The target is a 4Fe-4S Wbl-type domain-containing protein from Cryptosporangium.

Target sequence: MTYSGYSRKQPPPIDPPPQARVRTYWRGCVQLWQAHQPDANGRCAACGRQGACPTLTAVDALLADALGKATD

Starting nanobody, numbered sequentially along the chain: EVQLVESGGGVVQPGGSLRLSCVASRISFRYSPMAWYRQTPGNQRDWLATILHDGTSMYADSVKGRFTVSRDNAKNTVYLQMNSLRPEDTALYYCRDVIRGYWGQGTLVTVSS

A model of the two together, with the target as the first chain:
């Protein structure tokens, strides 16, 4: 499950799209999003955690927030 | 219900320092990114800083080097240390729980000689 809707099939663009309301942290979040993708065994490539990495979940939520995908 | 309460705002001279706090009523923000924003009248809220659960932090260029975000997960508290304050830092400062989408009520910082 993702907050942003981005996935490996539809990854976030490195530059913020026009609809992004908060643009300044976008590139950093995409870099972390890419670095924390699970490998073939389902482990986070950067931190080694099995399953959903907390860092990936956090930056996915930040990307969603920047797009205005409300969670309220 | 989760509520975020900011505190530590006040009036300070240019060049001064303030430390803002944001306390959650529950320990529910353990993995959520916590962010600080500020707002002046008639404008959108401006992002200032975000801190991840592991302490990784990101800053807007306008405050980098002057502001430091930190968190104490045991106390459900996030902090914003503001140094070298300028009159343009005058604003209502908000914390935000990014995953849940909550905002606090804000705490006012006035930088004036």

The structures and effects we discuss are a model's predictions, and none has been verified by measurement.

Taken on its own, His53Tyr appears to disfavor predicted binding. The binder's His53, in CDR2, rests against the target's helical Pro54 and Thr55, and with tyrosine the model cannot place the binder reliably. The longer ring may not fit here, so we keep histidine.

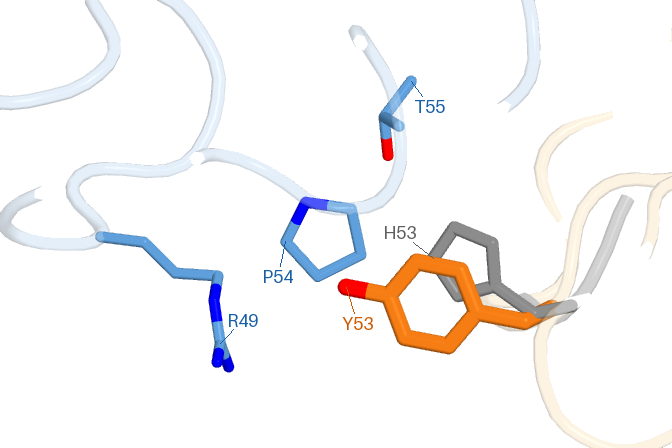
His53Tyr beside target Arg49, Pro54 and Thr55, with the old side chain gray, the new one orange and target residues blue. Only one of the repeated predictions is pictured each time, with dashes for its possible hydrogen bonds; the text follows the consensus of the predictions, so the two can differ.

Introduced into the binder, His53Glu/Asp54Glu gives a predicted affinity that is compromised. The binder's Asp54 only grazes target Thr55, so the main contact at stake is again the histidine's. No reliable pose emerges. A carboxylate may be a poor partner for proline, although we cannot separate the two substitutions.

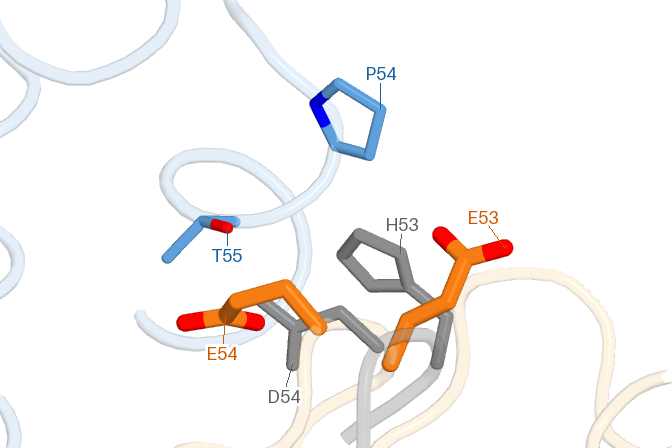
His53Glu/Asp54Glu with target Pro54 and Thr55.

Once Tyr59Ile is made, the modelled interaction is about as strong as in the parent sequence, our best design so far. Neither side chain at this CDR2 position holds a steady contact with the target, and tyrosine stays.

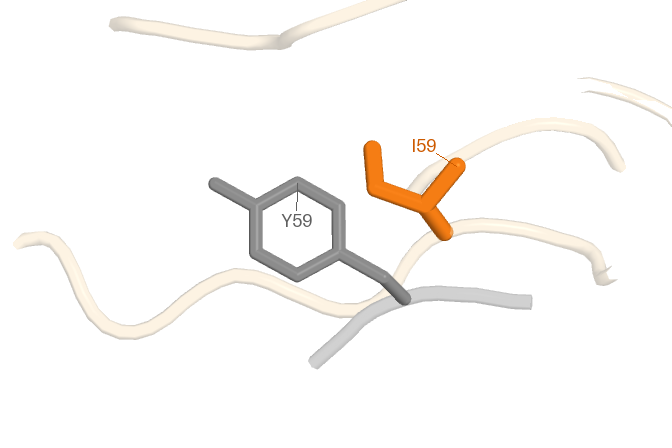
Tyr59Ile, with no target residue close enough to draw.

What the Asp54Ile variant does to predicted binding is essentially nothing. Isoleucine brushes target Thr55 just as aspartate does, which suggests the charge contributes little. The parent sequence is unchanged.

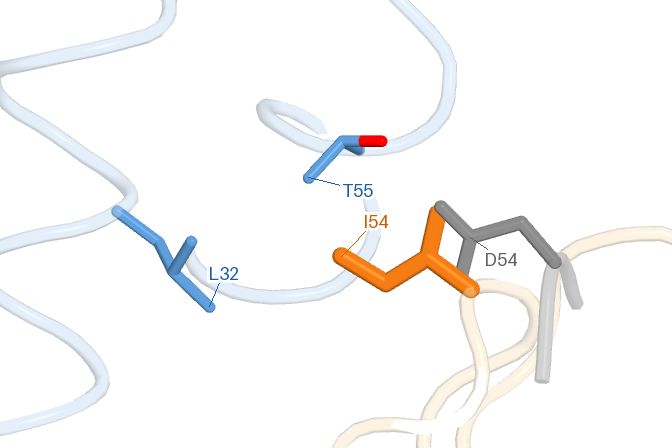
Asp54Ile with target Leu32 and Thr55.

Once Pro33Ala/Asp54Ile/Met58Trp is in the sequence, affinity is expected to be much higher. In CDR2, Met58 lies against the target's Tyr25 and Cys29; tryptophan keeps both and also covers Gly28. Glycine has no side chain, so it plausibly leaves room on the helix for a broad, flat ring. The binder's Ile54 now meets target Leu32.

In CDR1, Pro33 sits on target Ala58 and Leu62, whereas alanine just skims Ala58. Meanwhile, Ile99 in CDR3 gains contact with target Thr57 and Ala58. Asp54Ile was neutral alone, so the gain presumably needs at least one of its companions. All three enter the parent sequence.

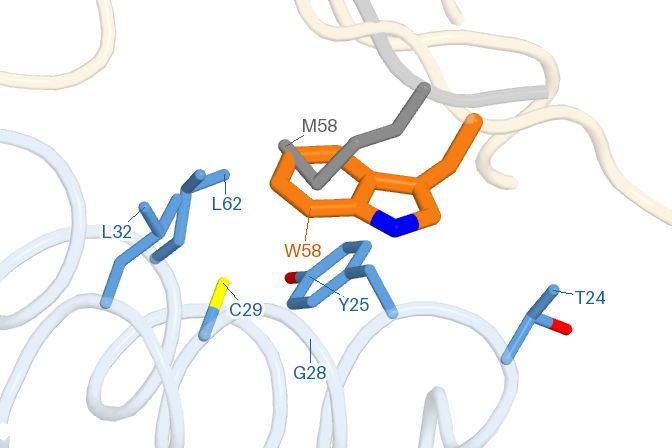
Met58Trp with target Tyr25, Gly28, Cys29 and Leu32.

Taken together, Arg96Gln/Ile99Phe/Gly101Arg appears to disfavor predicted binding strongly. In CDR3, Arg96 makes a salt bridge to target Asp65 and a hydrogen bond to Thr71, and neutral glutamine keeps neither. Phe99 lies against target Tyr3, Thr57 and Ala61 but lacks isoleucine's backbone hydrogen bond to Tyr3. Position 101 goes from grazing target Thr71 to grazing Asp72. The lost charge pair is a likely culprit, and we discard the set.

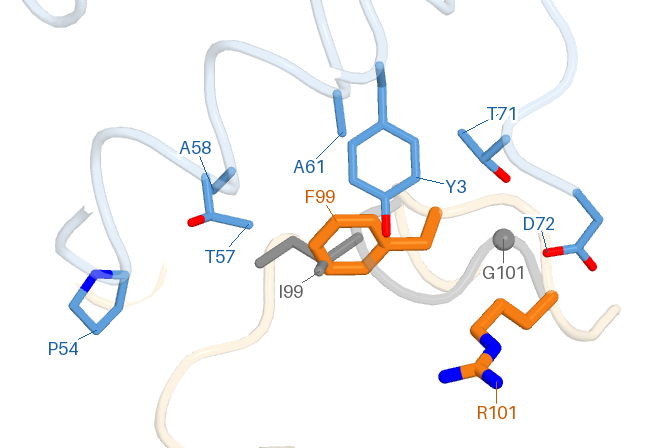
Ile99Phe and Gly101Arg with target Tyr3, Thr57, Ala61, Thr71 and Asp72.

Introduced into the binder, Ser57Thr gives a computed affinity that is improved. Neither residue steadily touches the target, so contacts do not explain the gain. Perhaps the branched side chain steadies CDR2 next to Trp58. Thr57 joins the parent sequence.

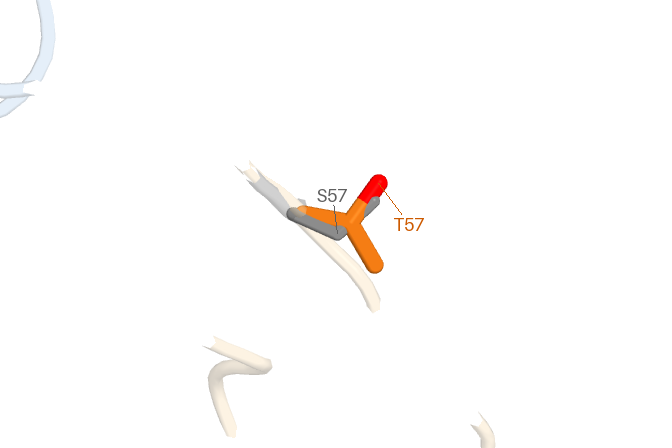
Ser57Thr, with no target residue within drawing range.

Once Ala33Leu/Ile54Thr is made, the predicted interaction is badly undermined. In the parent sequence, Ala33 lightly touches target Ala58 and Leu62, and Ile54 lightly touches Leu32 and Thr55. The variant has no dependable pose. Leucine may crowd the helix, or threonine may weaken a nonpolar contact; we keep neither.

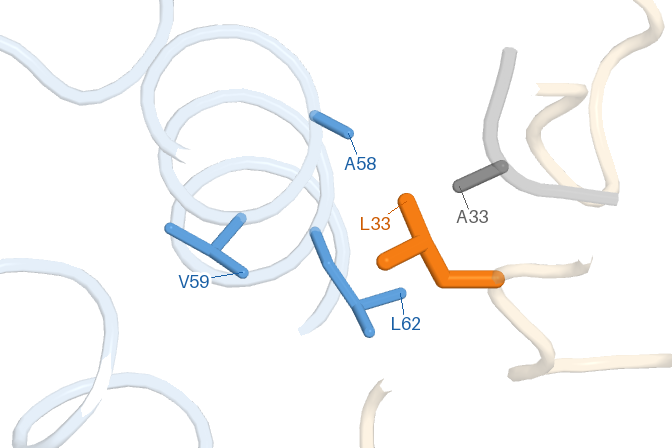
Ala33Leu with target Ala58, Val59 and Leu62.

What the Leu52Phe/His53Trp variant does to modelled binding is reduce it sharply. The binder's Leu52 sits loosely among target Leu32, Ala58, Val59 and Leu62, while His53 lies on Pro54 and Thr55 and hydrogen bonds to the latter. With two larger rings, the model finds no convincing placement. Crowding would fit the earlier tyrosine result, and the pair is dropped.

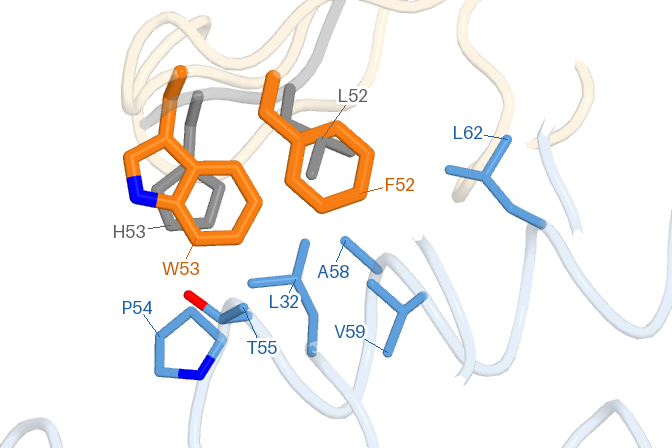
Leu52Phe/His53Trp with target Leu32, Pro54, Thr55, Ala58, Val59 and Leu62.

Once Tyr31Lys/Arg96Glu is in the sequence, predicted affinity is much lower. Tyr31, in CDR1, hydrogen bonds to target Arg49 and rests on Pro54, but the variant adopts a different pose, with Lys31 against target Thr24. Glu96 loses arginine's salt bridge to target Asp65 and its hydrogen bond to the Ala70 backbone. An acid would be expected to repel Asp65, which may help explain the move. The parent sequence stands.

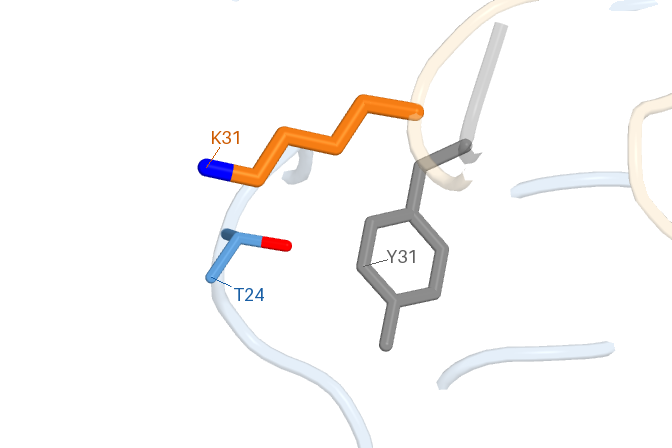
Tyr31Lys with target Thr24, the parent binder laid onto the variant's pose.

Taken on its own, Leu52Ala appears to disfavor predicted binding heavily. Leucine's contacts with target Leu32, Ala58, Val59 and Leu62 are all light, yet trimming it leaves no reliable pose. It probably fills space between the helices or supports CDR2, so light contact need not mean a dispensable residue. Leucine stays.

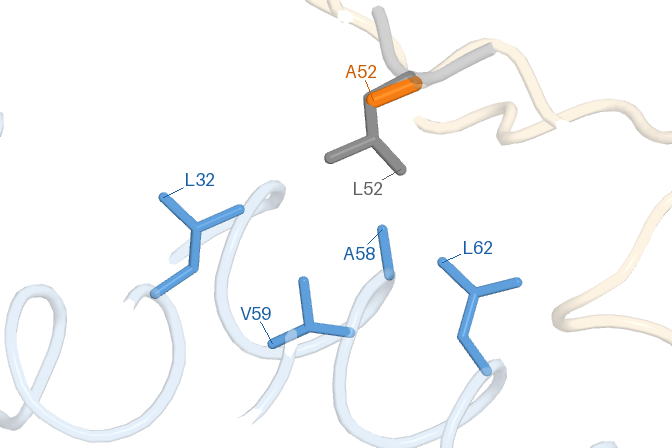
Leu52Ala laid onto the parent's pose, with target Leu32, Ala58, Val59 and Leu62.

Introduced into the binder, Ala33Ser/Thr50His gives a predicted affinity that is severely compromised. Thr50, in CDR2, sits on target Leu62; histidine keeps that contact and adds Tyr25, and the binder's Trp58 also reaches Leu62. Ser33 still skims target Ala58 but no longer Leu62. The added contacts do not pay off, perhaps because both new side chains bring polar atoms to a greasy surface. We keep neither.

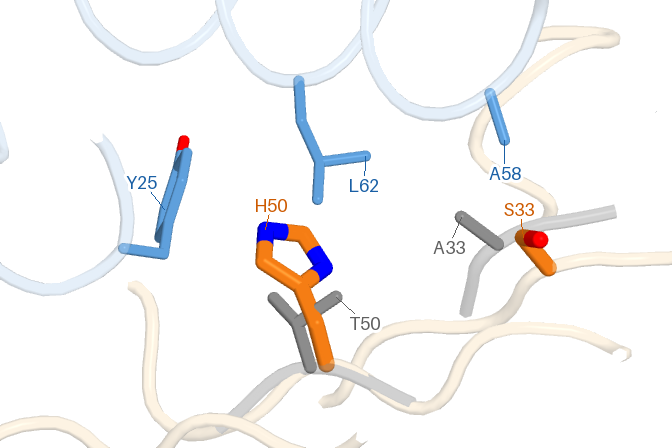
Ala33Ser/Thr50His with target Tyr25, Ala58 and Leu62.

Once Trp58Met/Val98Pro is made, the computed interaction is greatly weakened. Trp58 spans target Tyr25, Gly28, Cys29 and Leu32, and Val98 in CDR3 lies on Ala61 and Leu62. The variant cannot be placed with confidence. The starting design did hold a pose with methionine, so proline's backbone restriction may add to the loss of the ring. Both are set aside.

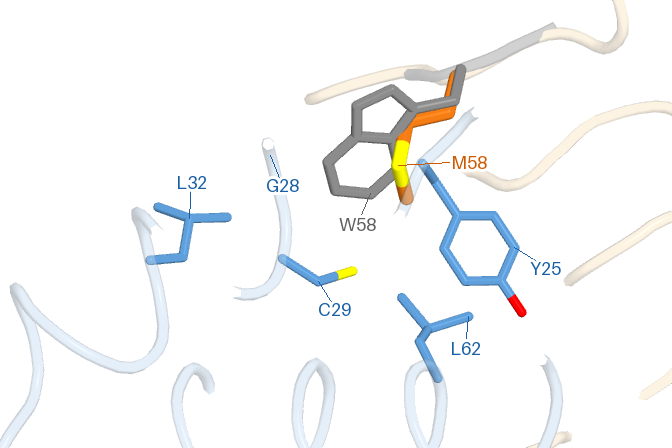
Trp58Met laid onto the parent's pose, with target Tyr25, Gly28, Cys29, Leu32 and Leu62.

What the Tyr31Gly variant does to expected binding is next to nothing. The hydrogen bond to target Arg49 disappears and only a faint touch on Pro54 remains, while the binder's Ala33 settles onto target Leu62. Tyrosine's contacts seem dispensable, or else are compensated. The parent sequence is unchanged.

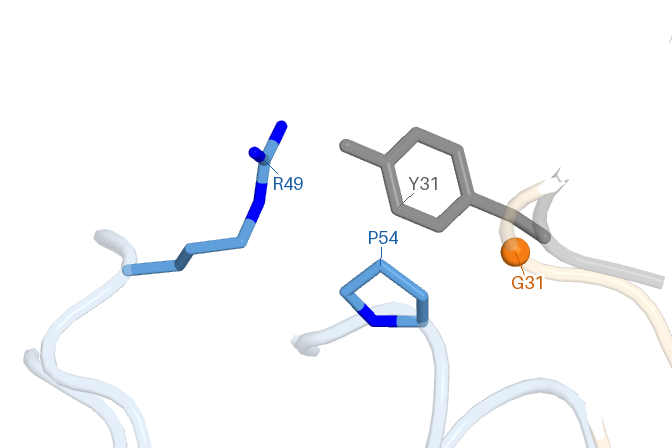
Tyr31Gly with target Arg49 and Pro54.

Once Tyr31Met/Ile99Val is in the sequence, modelled affinity is higher. Met31 gives up tyrosine's contacts and makes no steady ones of its own. Val99 keeps isoleucine's place on target Thr57 and Ala58 and makes a backbone hydrogen bond to Tyr3. The binder's Ala33 now rests on target Leu62, and its framework Trp103 on Thr71. Smaller side chains may let the binder seat more closely, though neither is tested alone. Both enter the parent sequence.

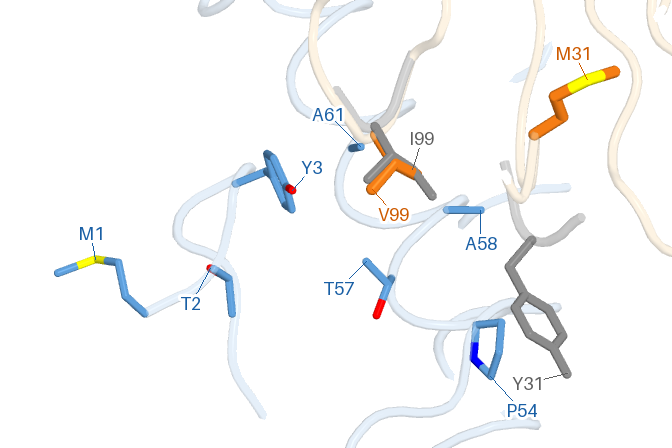
Tyr31Met/Ile99Val with target Tyr3, Pro54, Thr57 and Ala58.

Taken as a pair, Val98Met/Val99Ile appears to disfavor predicted binding markedly. Met98 keeps target Leu62 but trades Ala61 for Asp65. Ile99 retains Thr57 and Ala58 without the hydrogen bond to Tyr3, and the binder's Trp103 leaves target Thr71. Isoleucine served in earlier parent sequences, so the long methionine is the likelier problem. Both valines stay.

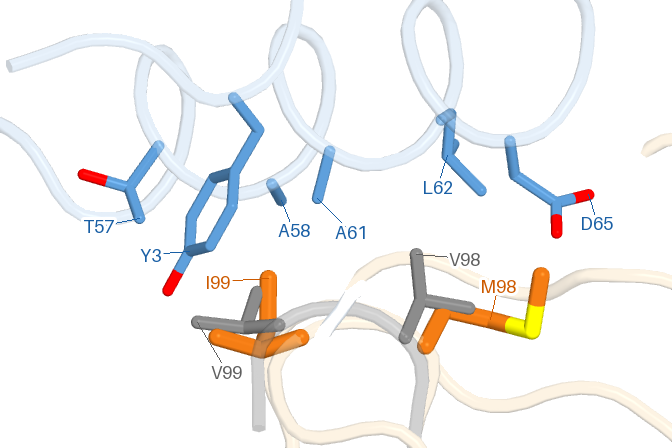
Val98Met/Val99Ile with target Tyr3, Thr57, Ala58, Ala61, Leu62 and Asp65.

Introduced into the binder, Arg96Asn/Val99Thr gives an expected affinity that is far poorer. Asparagine loses the salt bridge to target Asp65, and the pose shifts. Thr99 leaves target Tyr3, Thr57 and Ala58 and merely brushes Cys29, Leu32 and Leu62. The binder also loses the His53 hydrogen bond, Val98's contact with target Ala61 and Trp103's with Thr71. Every design replacing Arg96 has fared badly, which suggests an anchor, although each carries other substitutions. This one is dropped too.

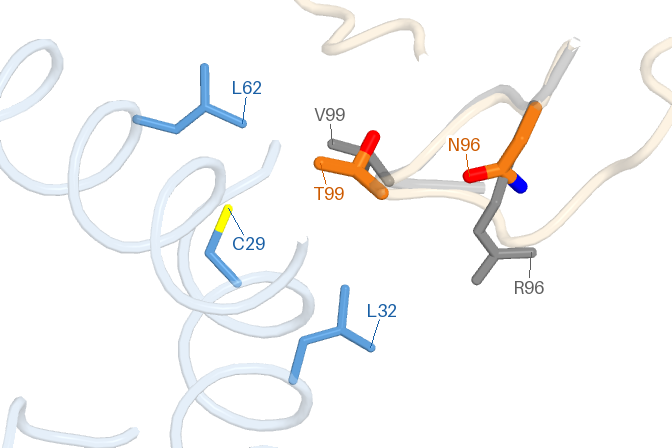
Arg96Asn/Val99Thr with target Cys29, Leu32 and Leu62, the parent binder laid onto the variant's pose.

Once Trp58Val is made, the predicted interaction is deeply undermined, and no trustworthy pose remains. Valine is hydrophobic, but presumably too short to span target Tyr25, Gly28 and Cys29. This single substitution shows how much the parent sequence relies on its tryptophan, which we keep.

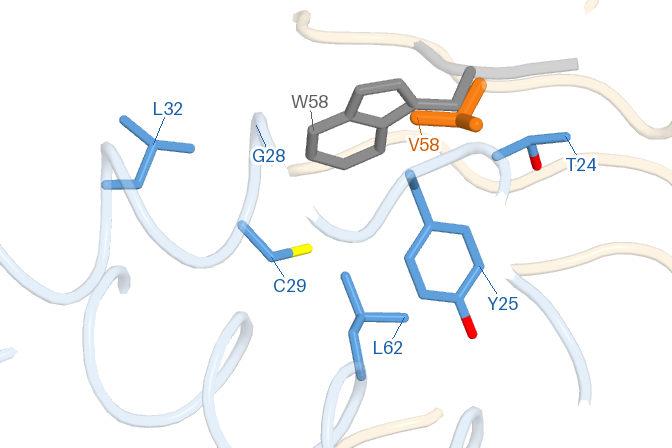
Trp58Val with target Tyr25, Gly28, Cys29 and Leu32.

What the Ala33Ser variant does to computed binding is reduce it. Alanine sits on target Leu62, whereas serine only skims Ala58. The binder's Met31 gains target Pro54, but Trp103 loses Thr71. A hydroxyl probably suits this nonpolar spot less well than a plain methyl, so alanine stays.

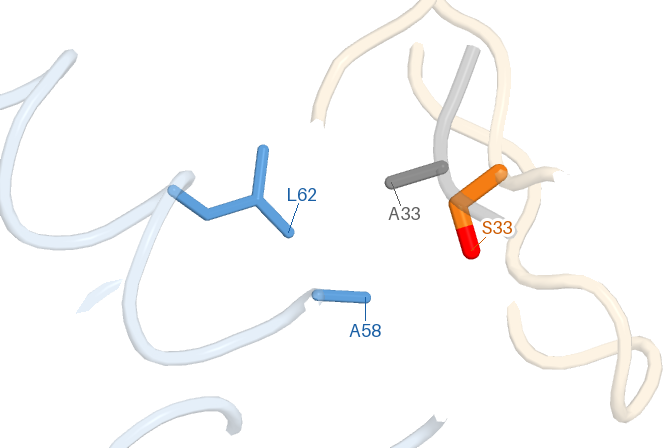
Ala33Ser with target Ala58 and Leu62.

The best design overall carries Tyr31Met/Pro33Ala/Asp54Ile/Ser57Thr/Met58Trp/Ile99Val. It has a confidently modelled interface and is predicted to bind far better than the starting nanobody.

Final sequence: EVQLVESGGGVVQPGGSLRLSCVASRISFRMSAMAWYRQTPGNQRDWLATILHIGTTWYADSVKGRFTVSRDNAKNTVYLQMNSLRPEDTALYYCRDVVRGYWGQGTLVTVSS

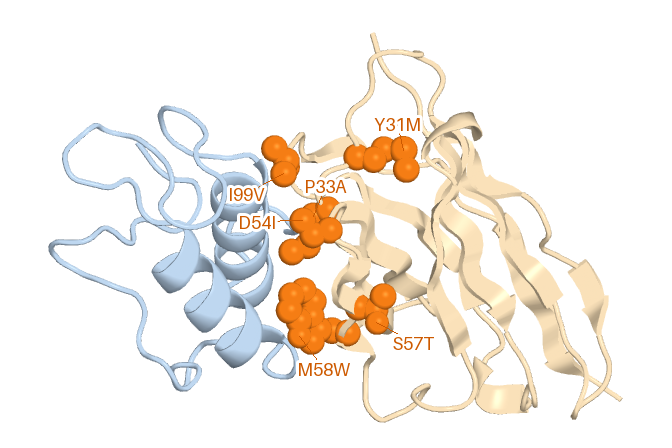
The final complex, with the target pale blue, the binder pale orange and side chains that differ from the start as orange spheres.

So what does this target want? The predictions favor nonpolar cover over its helices: a broad Trp58 across target Tyr25, Gly28 and Cys29, beside framework Trp47 on Val22, Thr24 and Tyr25, with Ile54 on Leu32 and Leu52 filling in. Along the target's stretch from Thr57 to Leu62, they favor compact side chains, namely the binder's Ala33, Thr50, Val98 and Val99.

The favored polar contacts are Arg96 paired with target Asp65, His53 hydrogen bonded to Thr55, and the backbone bond from position 99 to Tyr3. Threonine is preferred at binder position 57, while 31 and 59 look more tolerant. The predictions argue against shrinking Leu52 or Trp58, putting a hydroxyl at 33 or a larger ring at 53. Less certainly, since these substitutions come only in combinations, they also argue against removing the positive charge at 96 or adding bulk at 33, 50, 52 or 98.